Binder design against a Bacillales Hsp90 activator homologue

A proline in a short loop between strands marks one side of this site, and a helical stretch rich in arginine and hydrophobic residues marks another. The target was an Activator of Hsp90 ATPase homologue 1/2-like C-terminal domain-containing protein from Bacillales, possibly a single domain of it, and the binder was a 64-residue minibinder. Every structure and effect described here was computed from a predicted complex, and none was measured.

Target sequence: MEVPRQGLLPDIRMMQVVDFPIQKVWEAIATSEGIAAWFMLNDFKPALGHMFFVDASPIGLIPCKVTLIDPPNRLSYEWGKDWLLTFELRDLDGQTELTVVHSGWDVNKVAESGRTHTVAHEKLSLAWTVLINRLVRRAIKK

Starting binder: MDEEIEEELEEIAKKHGVHVWFSDAAPYENDTYIVLIMDFSDELKKEIEELFKKHGYKVIFIDL

Computed backbone of the complex, before any changes:
Amino acid sequence: MEVPRQGLLPDIRMMQVVDFPIQKVWEAIATSEGIAAWFMLNDFKPALGHMFFVDASPIGLIPCKVTLIDPPNRLSYEWGKDWLLTFELRDLDGQTELTVVHSGWDVNKVAESGRTHTVAHEKLSLAWTVLINRLVRRAIKK
Amino acid sequence: MDEEIEEELEEIAKKHGVHVWFSDAAPYENDTYIVLIMDFSDELKKEIEELFKKHGYKVIFIDL
Repeated sequence: MEVPRQGLLPDIRMMQVVDFPIQKVWEAIATSEGIAAWFMLNDFKPALGHMFFVDASPIGLIPCKVTLIDPPNRLSYEWGKDWLLTFELRDLDGQTELTVVHSGWDVNKVAESGRTHTVAHEKLSLAWTVLINRLVRRAIKK
Repeated sequence: MDEEIEEELEEIAKKHGVHVWFSDAAPYENDTYIVLIMDFSDELKKEIEELFKKHGYKVIFIDL
């Protein structure tokens, strides 16, 4: 797999169809309790422009900002200085197509962890598989 | 995953002051778990490896 060009890394994009109604999946991604169950402790509120923190100990508190919210279909928030997390939900006759996009990657940047974006990108490309499985197994109320 | 493993893993993570996430064994083989960690430590990895080995599993770490 080739890097597209110097300076940019491709978005991490993961899609999974889950056997839950769209509103249940929405609650897992767009509430503080839902996010805490699969991701990190946080003080998220589902309001455009709202600033919040996620607890990424031992790295520390990461500032985030809601940049788009369209219930029950779309949520985006900035994660730290460089990254954007986008969640898209599409109803499939009672099931939900969940797509997660992690964007803002640049080979010339260093993440809050102290790792280069290149190293973090490789690791997070695998980590999102685990995080999505955790979301499906733990964060969606049955 | 075995509830006992999950509880022990959370205790190890608490002891080290880090977040540890895990998945089911299936993504890579029936006998392997993927474990996410936020602060890499050889001591932490060794403890987690021994926990999973005690239950018959291998571990792949993703250090964020």

In the starting model, binder V18 and D39 lay against that proline, P58, and binder M38 touched the adjacent A56. The binder's strands set I34, L36 and I62 against the target's helical surface from K123 to L131, while binder W21 reached target F39, M40 and R134. Binder E6, D24 and D63 formed salt bridges with target R138, R137 and R115, respectively. Each trial was made on, and compared with, the best design up to that point, called the parent sequence.

Trial 1. M1W replaced the first residue of the binder, which only grazed target R137. Predicted affinity was essentially unchanged, and the parent sequence was retained. The tryptophan found no lasting partner on the target, probably because the chain end was too loosely held to put a large ring to use.

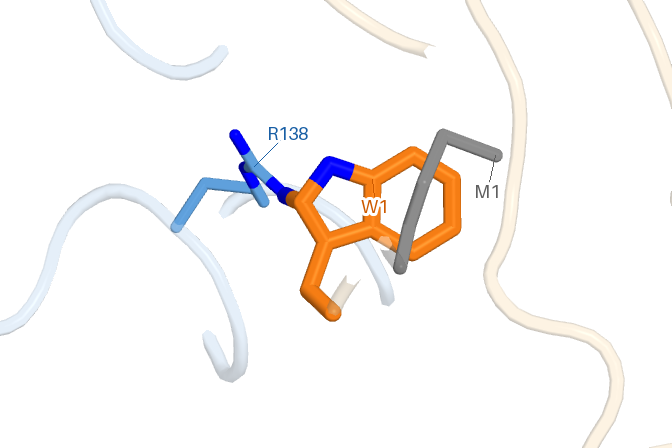
Binder replacement M1W near target R138, with the old side chain in gray, the new one in orange and the target in blue. In every panel, a dashed line is a polar contact in that particular model; only those that persist from model to model count as bonds in the text.

Trial 2. M38E put a carboxylate in place of the binder loop methionine that rested on target A56. The replacement was predicted to destabilize the complex and was dropped. The variant could not be placed reliably on the target, so its contacts were unknown. A charge is costly to bury beside a small nonpolar side chain such as alanine, which may explain the loss.

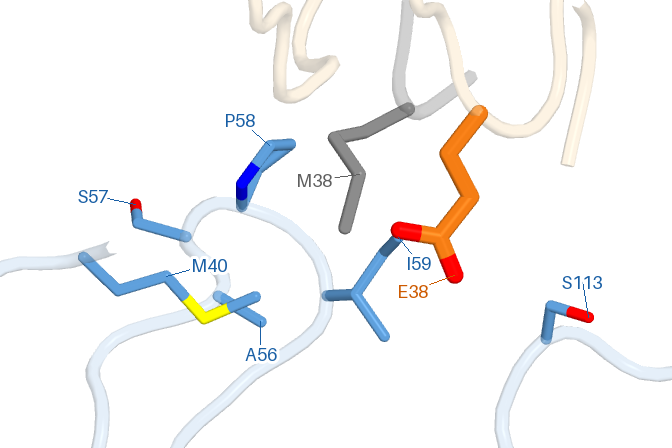
Binder replacement M38E, with target M40, A56, S57, P58, I59 and S113.

Trial 3. H19Y and I62M were made together. Binder H19, in a loop, brushed target S57, and I62, on the third strand, lay against target K123, L126 and A127. The pair was expected to reduce affinity and was not kept. No dependable binding geometry emerged. Tyrosine may have been too large beside S57, or flexible methionine may have fitted the helix less well than isoleucine, but the effects could not be separated.

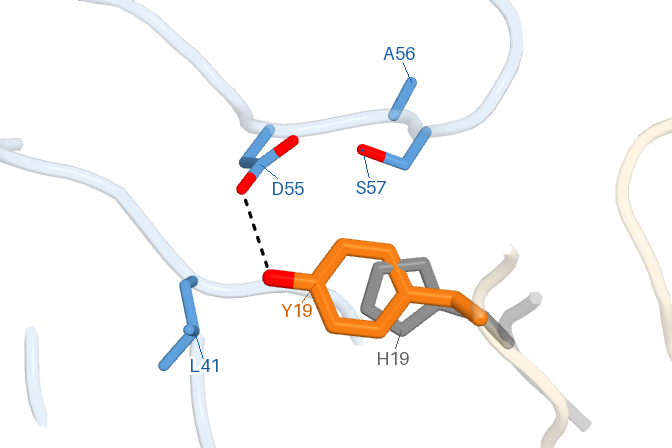
Binder replacement H19Y, with target L41, D55, A56 and S57.

Trial 4. I62F and D63E changed neighbours on the binder's third strand, the isoleucine that met target K123, L126 and A127 and the aspartate that paired with target R115. Destabilization of the complex was predicted, and the parent sequence stood. The binder's position became uncertain. A rigid ring could have crowded the helix, and the longer acid could have reached R115 less comfortably; either might have been responsible.

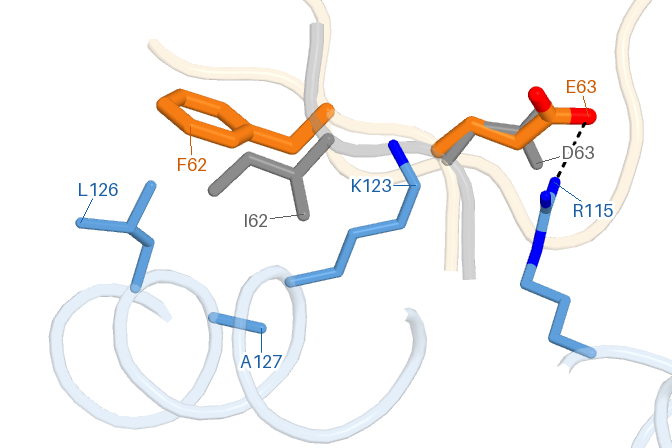
Binder replacements I62F and D63E, with target R115, K123, L126 and A127.

Trial 5. M38I exchanged the binder methionine on target A56 for a branched hydrophobic residue. Affinity was expected to stay about the same, so the methionine remained. The isoleucine only skimmed target S57 and P58, and the salt bridge from binder D63 to target R115 disappeared. Nonpolar character seemed enough to avoid the penalty seen with glutamate, although this shorter side chain added little contact.

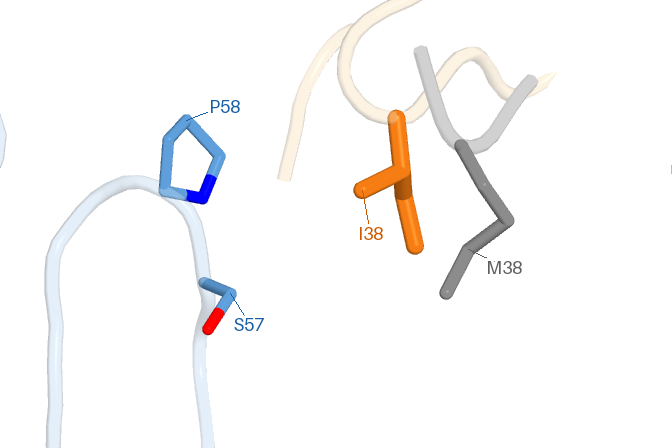
Binder replacement M38I, with target S57 and P58.

Trial 6. M38Y introduced an aromatic ring at the same binder position, again replacing the methionine that touched target A56. This was predicted to stabilize the complex, and the variant became the parent sequence. The tyrosine preserved the contact with A56 and extended it to target P58 and I59. Its broad, flat face probably covered this nonpolar patch better than methionine or isoleucine, without the charge of glutamate.

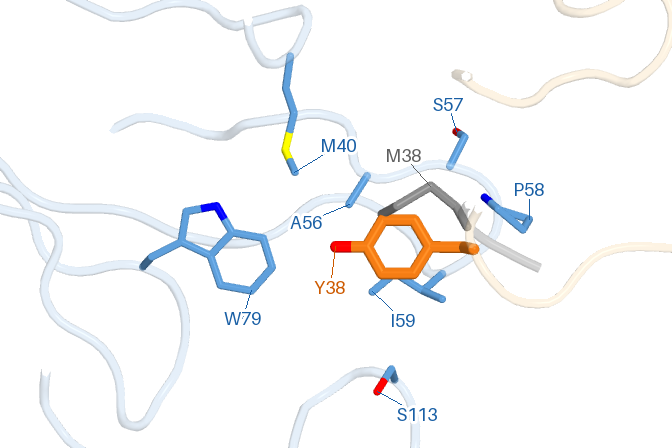
Binder replacement M38Y, with target residues including A56, P58, I59, W79 and S113.

Trial 7. E3D shortened an acidic residue in the binder's first helix that had no regular contact with the target. The predicted stability of the complex hardly moved, and the replacement was left out. The aspartate also stayed clear of the target, as suited a neutral result. A backbone hydrogen bond between binder D63 and target R115 was lost elsewhere, at no apparent cost.

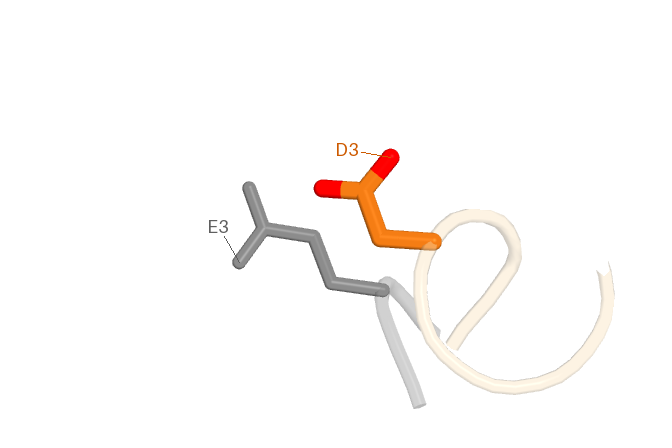
Binder replacement E3D, with no target residue near enough to show.

Trial 8. E11A removed a charge from the same binder helix, at another position without a steady target partner. No real change in affinity was expected, and the parent sequence stayed as it was. Alanine made no contact either. It generally suits helices, so it probably left both the fold and the interface undisturbed.

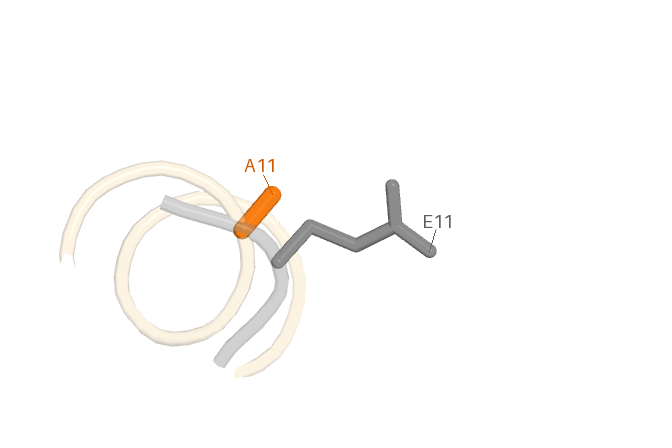
Binder replacement E11A, with no target residue in range.

Trial 9. V18M and I62W enlarged two hydrophobic residues of the binder, the loop valine against target P58 and the strand isoleucine against target K123 and L126. Together they were expected to reduce affinity sharply, and both were discarded. The prediction gave no trustworthy arrangement of the two chains. Every variant that altered I62 had now lost ground, suggesting a close fit there, but each had carried a second replacement.

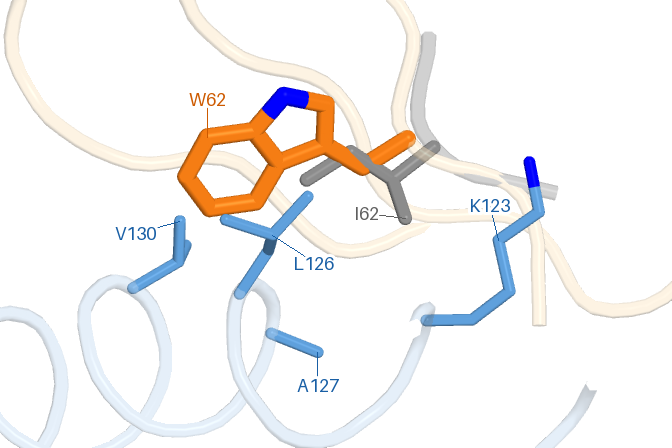
Binder replacement I62W, with target K123, L126, A127 and V130.

Trial 10. Y38A cut the binder tyrosine that covered target A56, P58 and I59 back to a methyl group. The complex was predicted to be destabilized, so the tyrosine stayed. Alanine made only glancing contact with target S57 and P58. Elsewhere, binder D24 gained a salt bridge to target R138 and binder I62 regained target A127, while binder W21 lost target L131. The result supported the inference that the ring's coverage mattered at position 38.

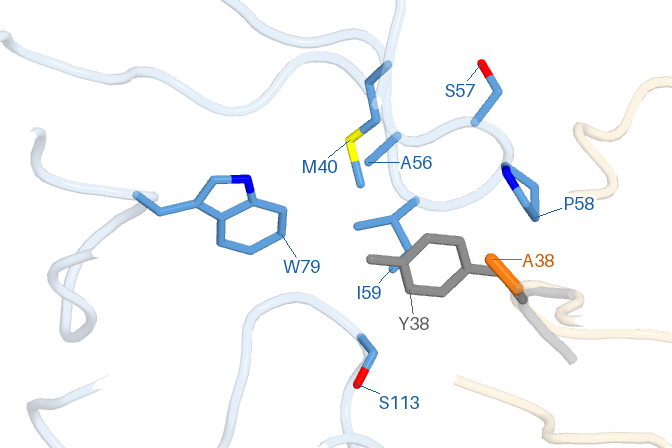
Binder replacement Y38A, with target residues including A56, S57, P58 and I59.

Trial 11. L36Q put an amide on the binder's second strand, where leucine nestled against target A127, V130 and L131. This single replacement was predicted to destabilize the complex severely and was rejected. The variant had no well-defined placement. Glutamine is close to leucine in size, so the likely problem was polarity: those hydrophobic side chains offered no hydrogen bonds to make up for the water an amide would shed.

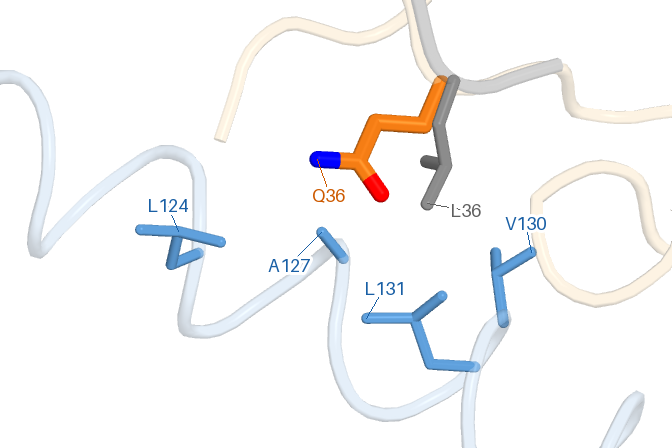
Binder replacement L36Q, with target L124, A127, V130 and L131.

Trial 12. H19N and D24P were combined. The backbone of binder H19 was hydrogen-bonded to that of target S57, and binder D24, on the first strand, formed a salt bridge with target R137. The pair was expected to enhance affinity and was carried forward. N19 kept the backbone bond and added hydrogen bonds to the backbone of target D55 and S57. P24 rested against R137 without the charge pairing, and at target R138 binder E6 gained close contact as binder F22 lost it. A compact amide may have suited the exposed backbone better than a ring, or proline may have stiffened the binder; neither was tested alone.

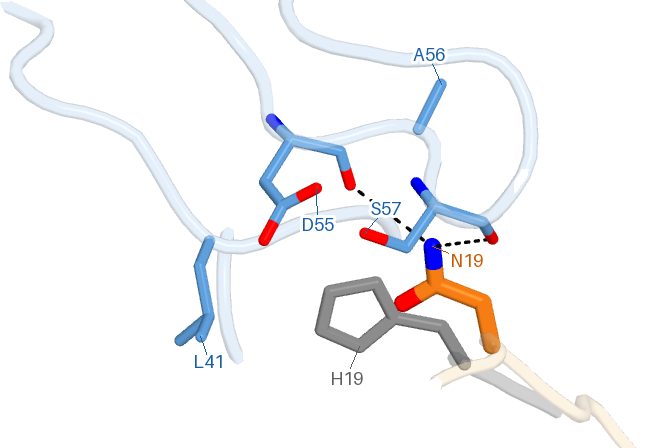
Binder replacement H19N, with target L41, D55, A56 and S57.

Trial 13. D2E and L64Y altered both ends of the binder. D2 lightly touched target R138, and L64 made a backbone hydrogen bond to target R115. A large reduction in affinity was predicted, and neither replacement was kept. E2 formed a salt bridge with target R137, and Y64 preserved the bond to R115. Binder W21 gained contacts with target W38 and F39, and binder Y38 with target S113, while binder F22 lost its backbone bond to target R134. These mostly favorable-looking changes did not explain so large a loss.

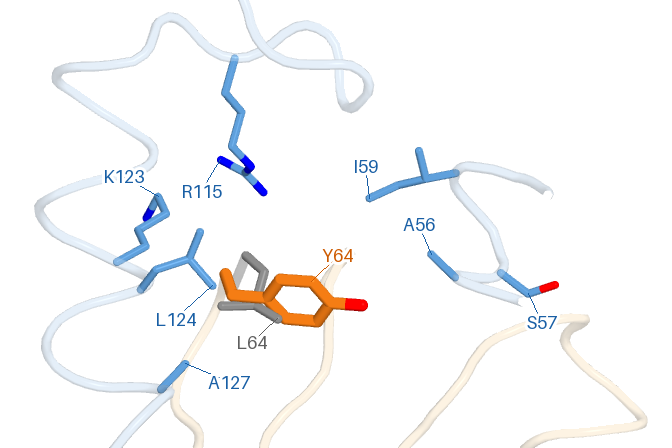
Binder replacement L64Y, with target residues including R115, K123, L124 and A127.

Trial 14. S23A and I37A placed alanine on the binder's first and second strands. S23 lay against target V130 and N133 and hydrogen-bonded to N133, whereas I37 had no consistent target contact. The combination was predicted to stabilize the complex and became the parent sequence. A23 touched the same residues without the hydrogen bond, and A37 remained out of contact. Binder E3 gained a salt bridge to target R138, and binder W21 settled against target F39. Binder N19 traded one hydrogen bond to target S57 for close contact, while binder P24 and L36 lost target R137 and L131, respectively. A methyl group may have suited V130 better than a hydroxyl, although an indirect effect of I37A was also possible.

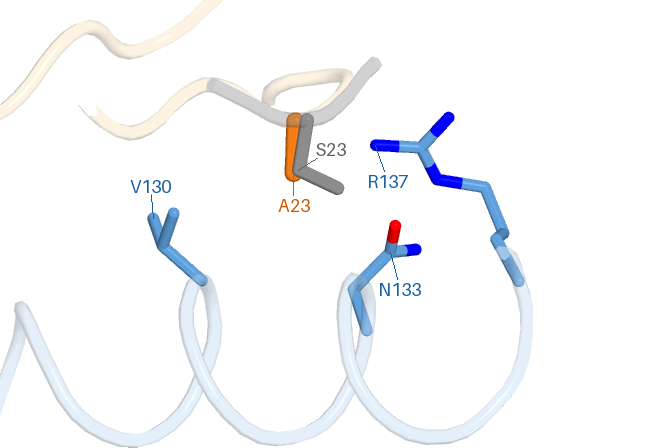
Binder replacement S23A, with target V130, N133 and R137.

Trial 15. E3D and E11A were tried together in the binder helix, where E3 now paired with target R138 and E11 still had no partner. The pair was expected to leave affinity much as it was and was not adopted. D3 maintained the salt bridge, and A11 stayed off the interface. The long, flexible arginine could apparently reach either acid.

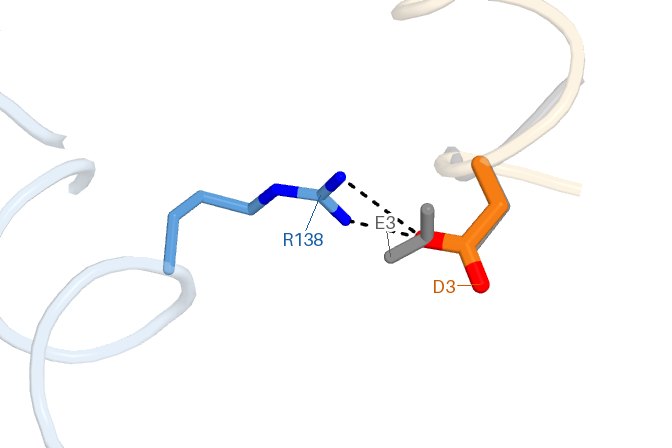
Binder replacement E3D, with target R138.

Trial 16. E10K reversed a charge in the binder helix at a position with no stable target contact, and I34Q replaced a second-strand isoleucine that touched target V130. The complex was predicted to be about as stable as before, and the parent sequence was retained. K10 made no contact, and Q34 still lay against V130. Binder L36 regained target L131, and binder L64 took over target K123 from I62. Position 34 was probably nearer the rim than position 36, allowing an amide to stay solvated.

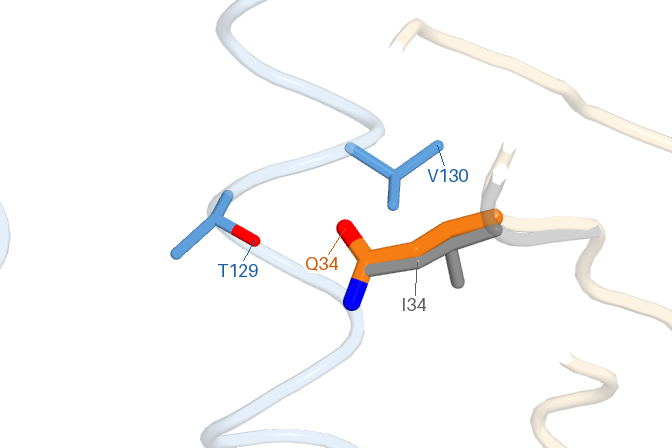
Binder replacement I34Q, with target T129 and V130.

Trial 17. V18H changed the binder valine against target P58, and F22Y added a hydroxyl to the first-strand residue whose backbone bonded to target R134 and R137. Reduced affinity was expected, and the pair was set aside. H18 still touched P58, while Y22 lay against R137 and kept its backbone bond only to that arginine. The salt bridges from binder D2, E3 and E6 to target R137, R138 and R134, respectively, were lost, with binder E10 pairing with R138 instead. This disruption may account for the decline, though it could not be assigned to either replacement.

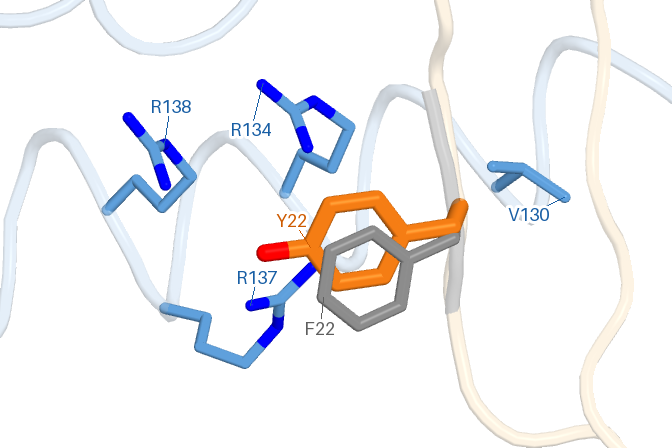
Binder replacement F22Y, with target V130, R134, R137 and R138.

Trial 18. E3D was paired with I34H, changing the binder glutamate bridged to target R138 and the isoleucine on target V130. Predicted affinity held roughly level, so the parent sequence stood. D3 kept the salt bridge and H34 kept the contact, while target K123 again passed from binder I62 to L64. As with glutamine, position 34 appeared to tolerate a polar side chain.

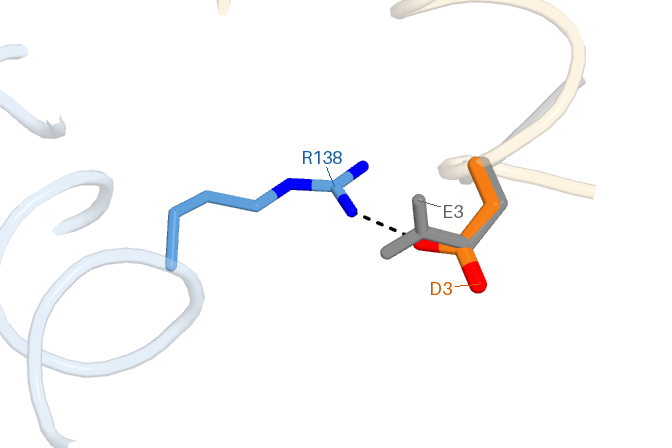
Binder replacement E3D, with target R138.

The best design overall came from trial 14 and carried H19N, S23A, D24P, I37A and M38Y. It was predicted to form a far more stable complex than the starting binder, with a confidently modelled interface.

Final binder: MDEEIEEELEEIAKKHGVNVWFAPAAPYENDTYIVLAYDFSDELKKEIEELFKKHGYKVIFIDL

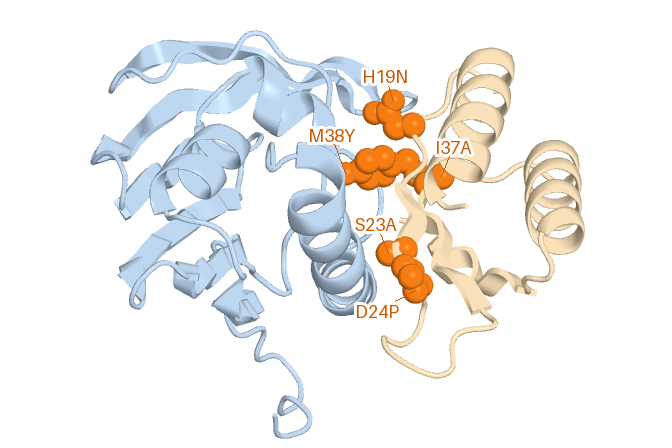
The whole final complex, with the target in pale blue, the binder in pale orange and the side chains that differ from the start as orange spheres.

The predictions favored a hydrophobic centre against the target's helical surface, with leucine at binder position 36 on A127 and V130 and isoleucine at 62 on K123 and L126. At the target's proline loop they favored an aromatic residue at binder position 38, and the final tyrosine lay against target I59 and S113. The best design also had valine at 18 against P58, asparagine at 19 along the backbone of D55 and S57, and alanine at 23 against V130 and N133, though these were only varied alongside other replacements. Binder W21, never varied, spanned target F39, M40, L131 and R134.

Around the edge, the favored design met target R134, R137 and R138 with acids at binder positions 2, 3 and 6 and with the backbone of F22, and met target R115 with D63. Binder positions 1, 10, 11 and 34 appeared tolerant. The predictions argued most clearly against a polar residue at 36 and an acidic or very small one at 38. With less certainty, they also disfavored replacing I62 or enlarging V18, and the pairs D2E with L64Y and V18H with F22Y fared poorly even though they made new salt bridges.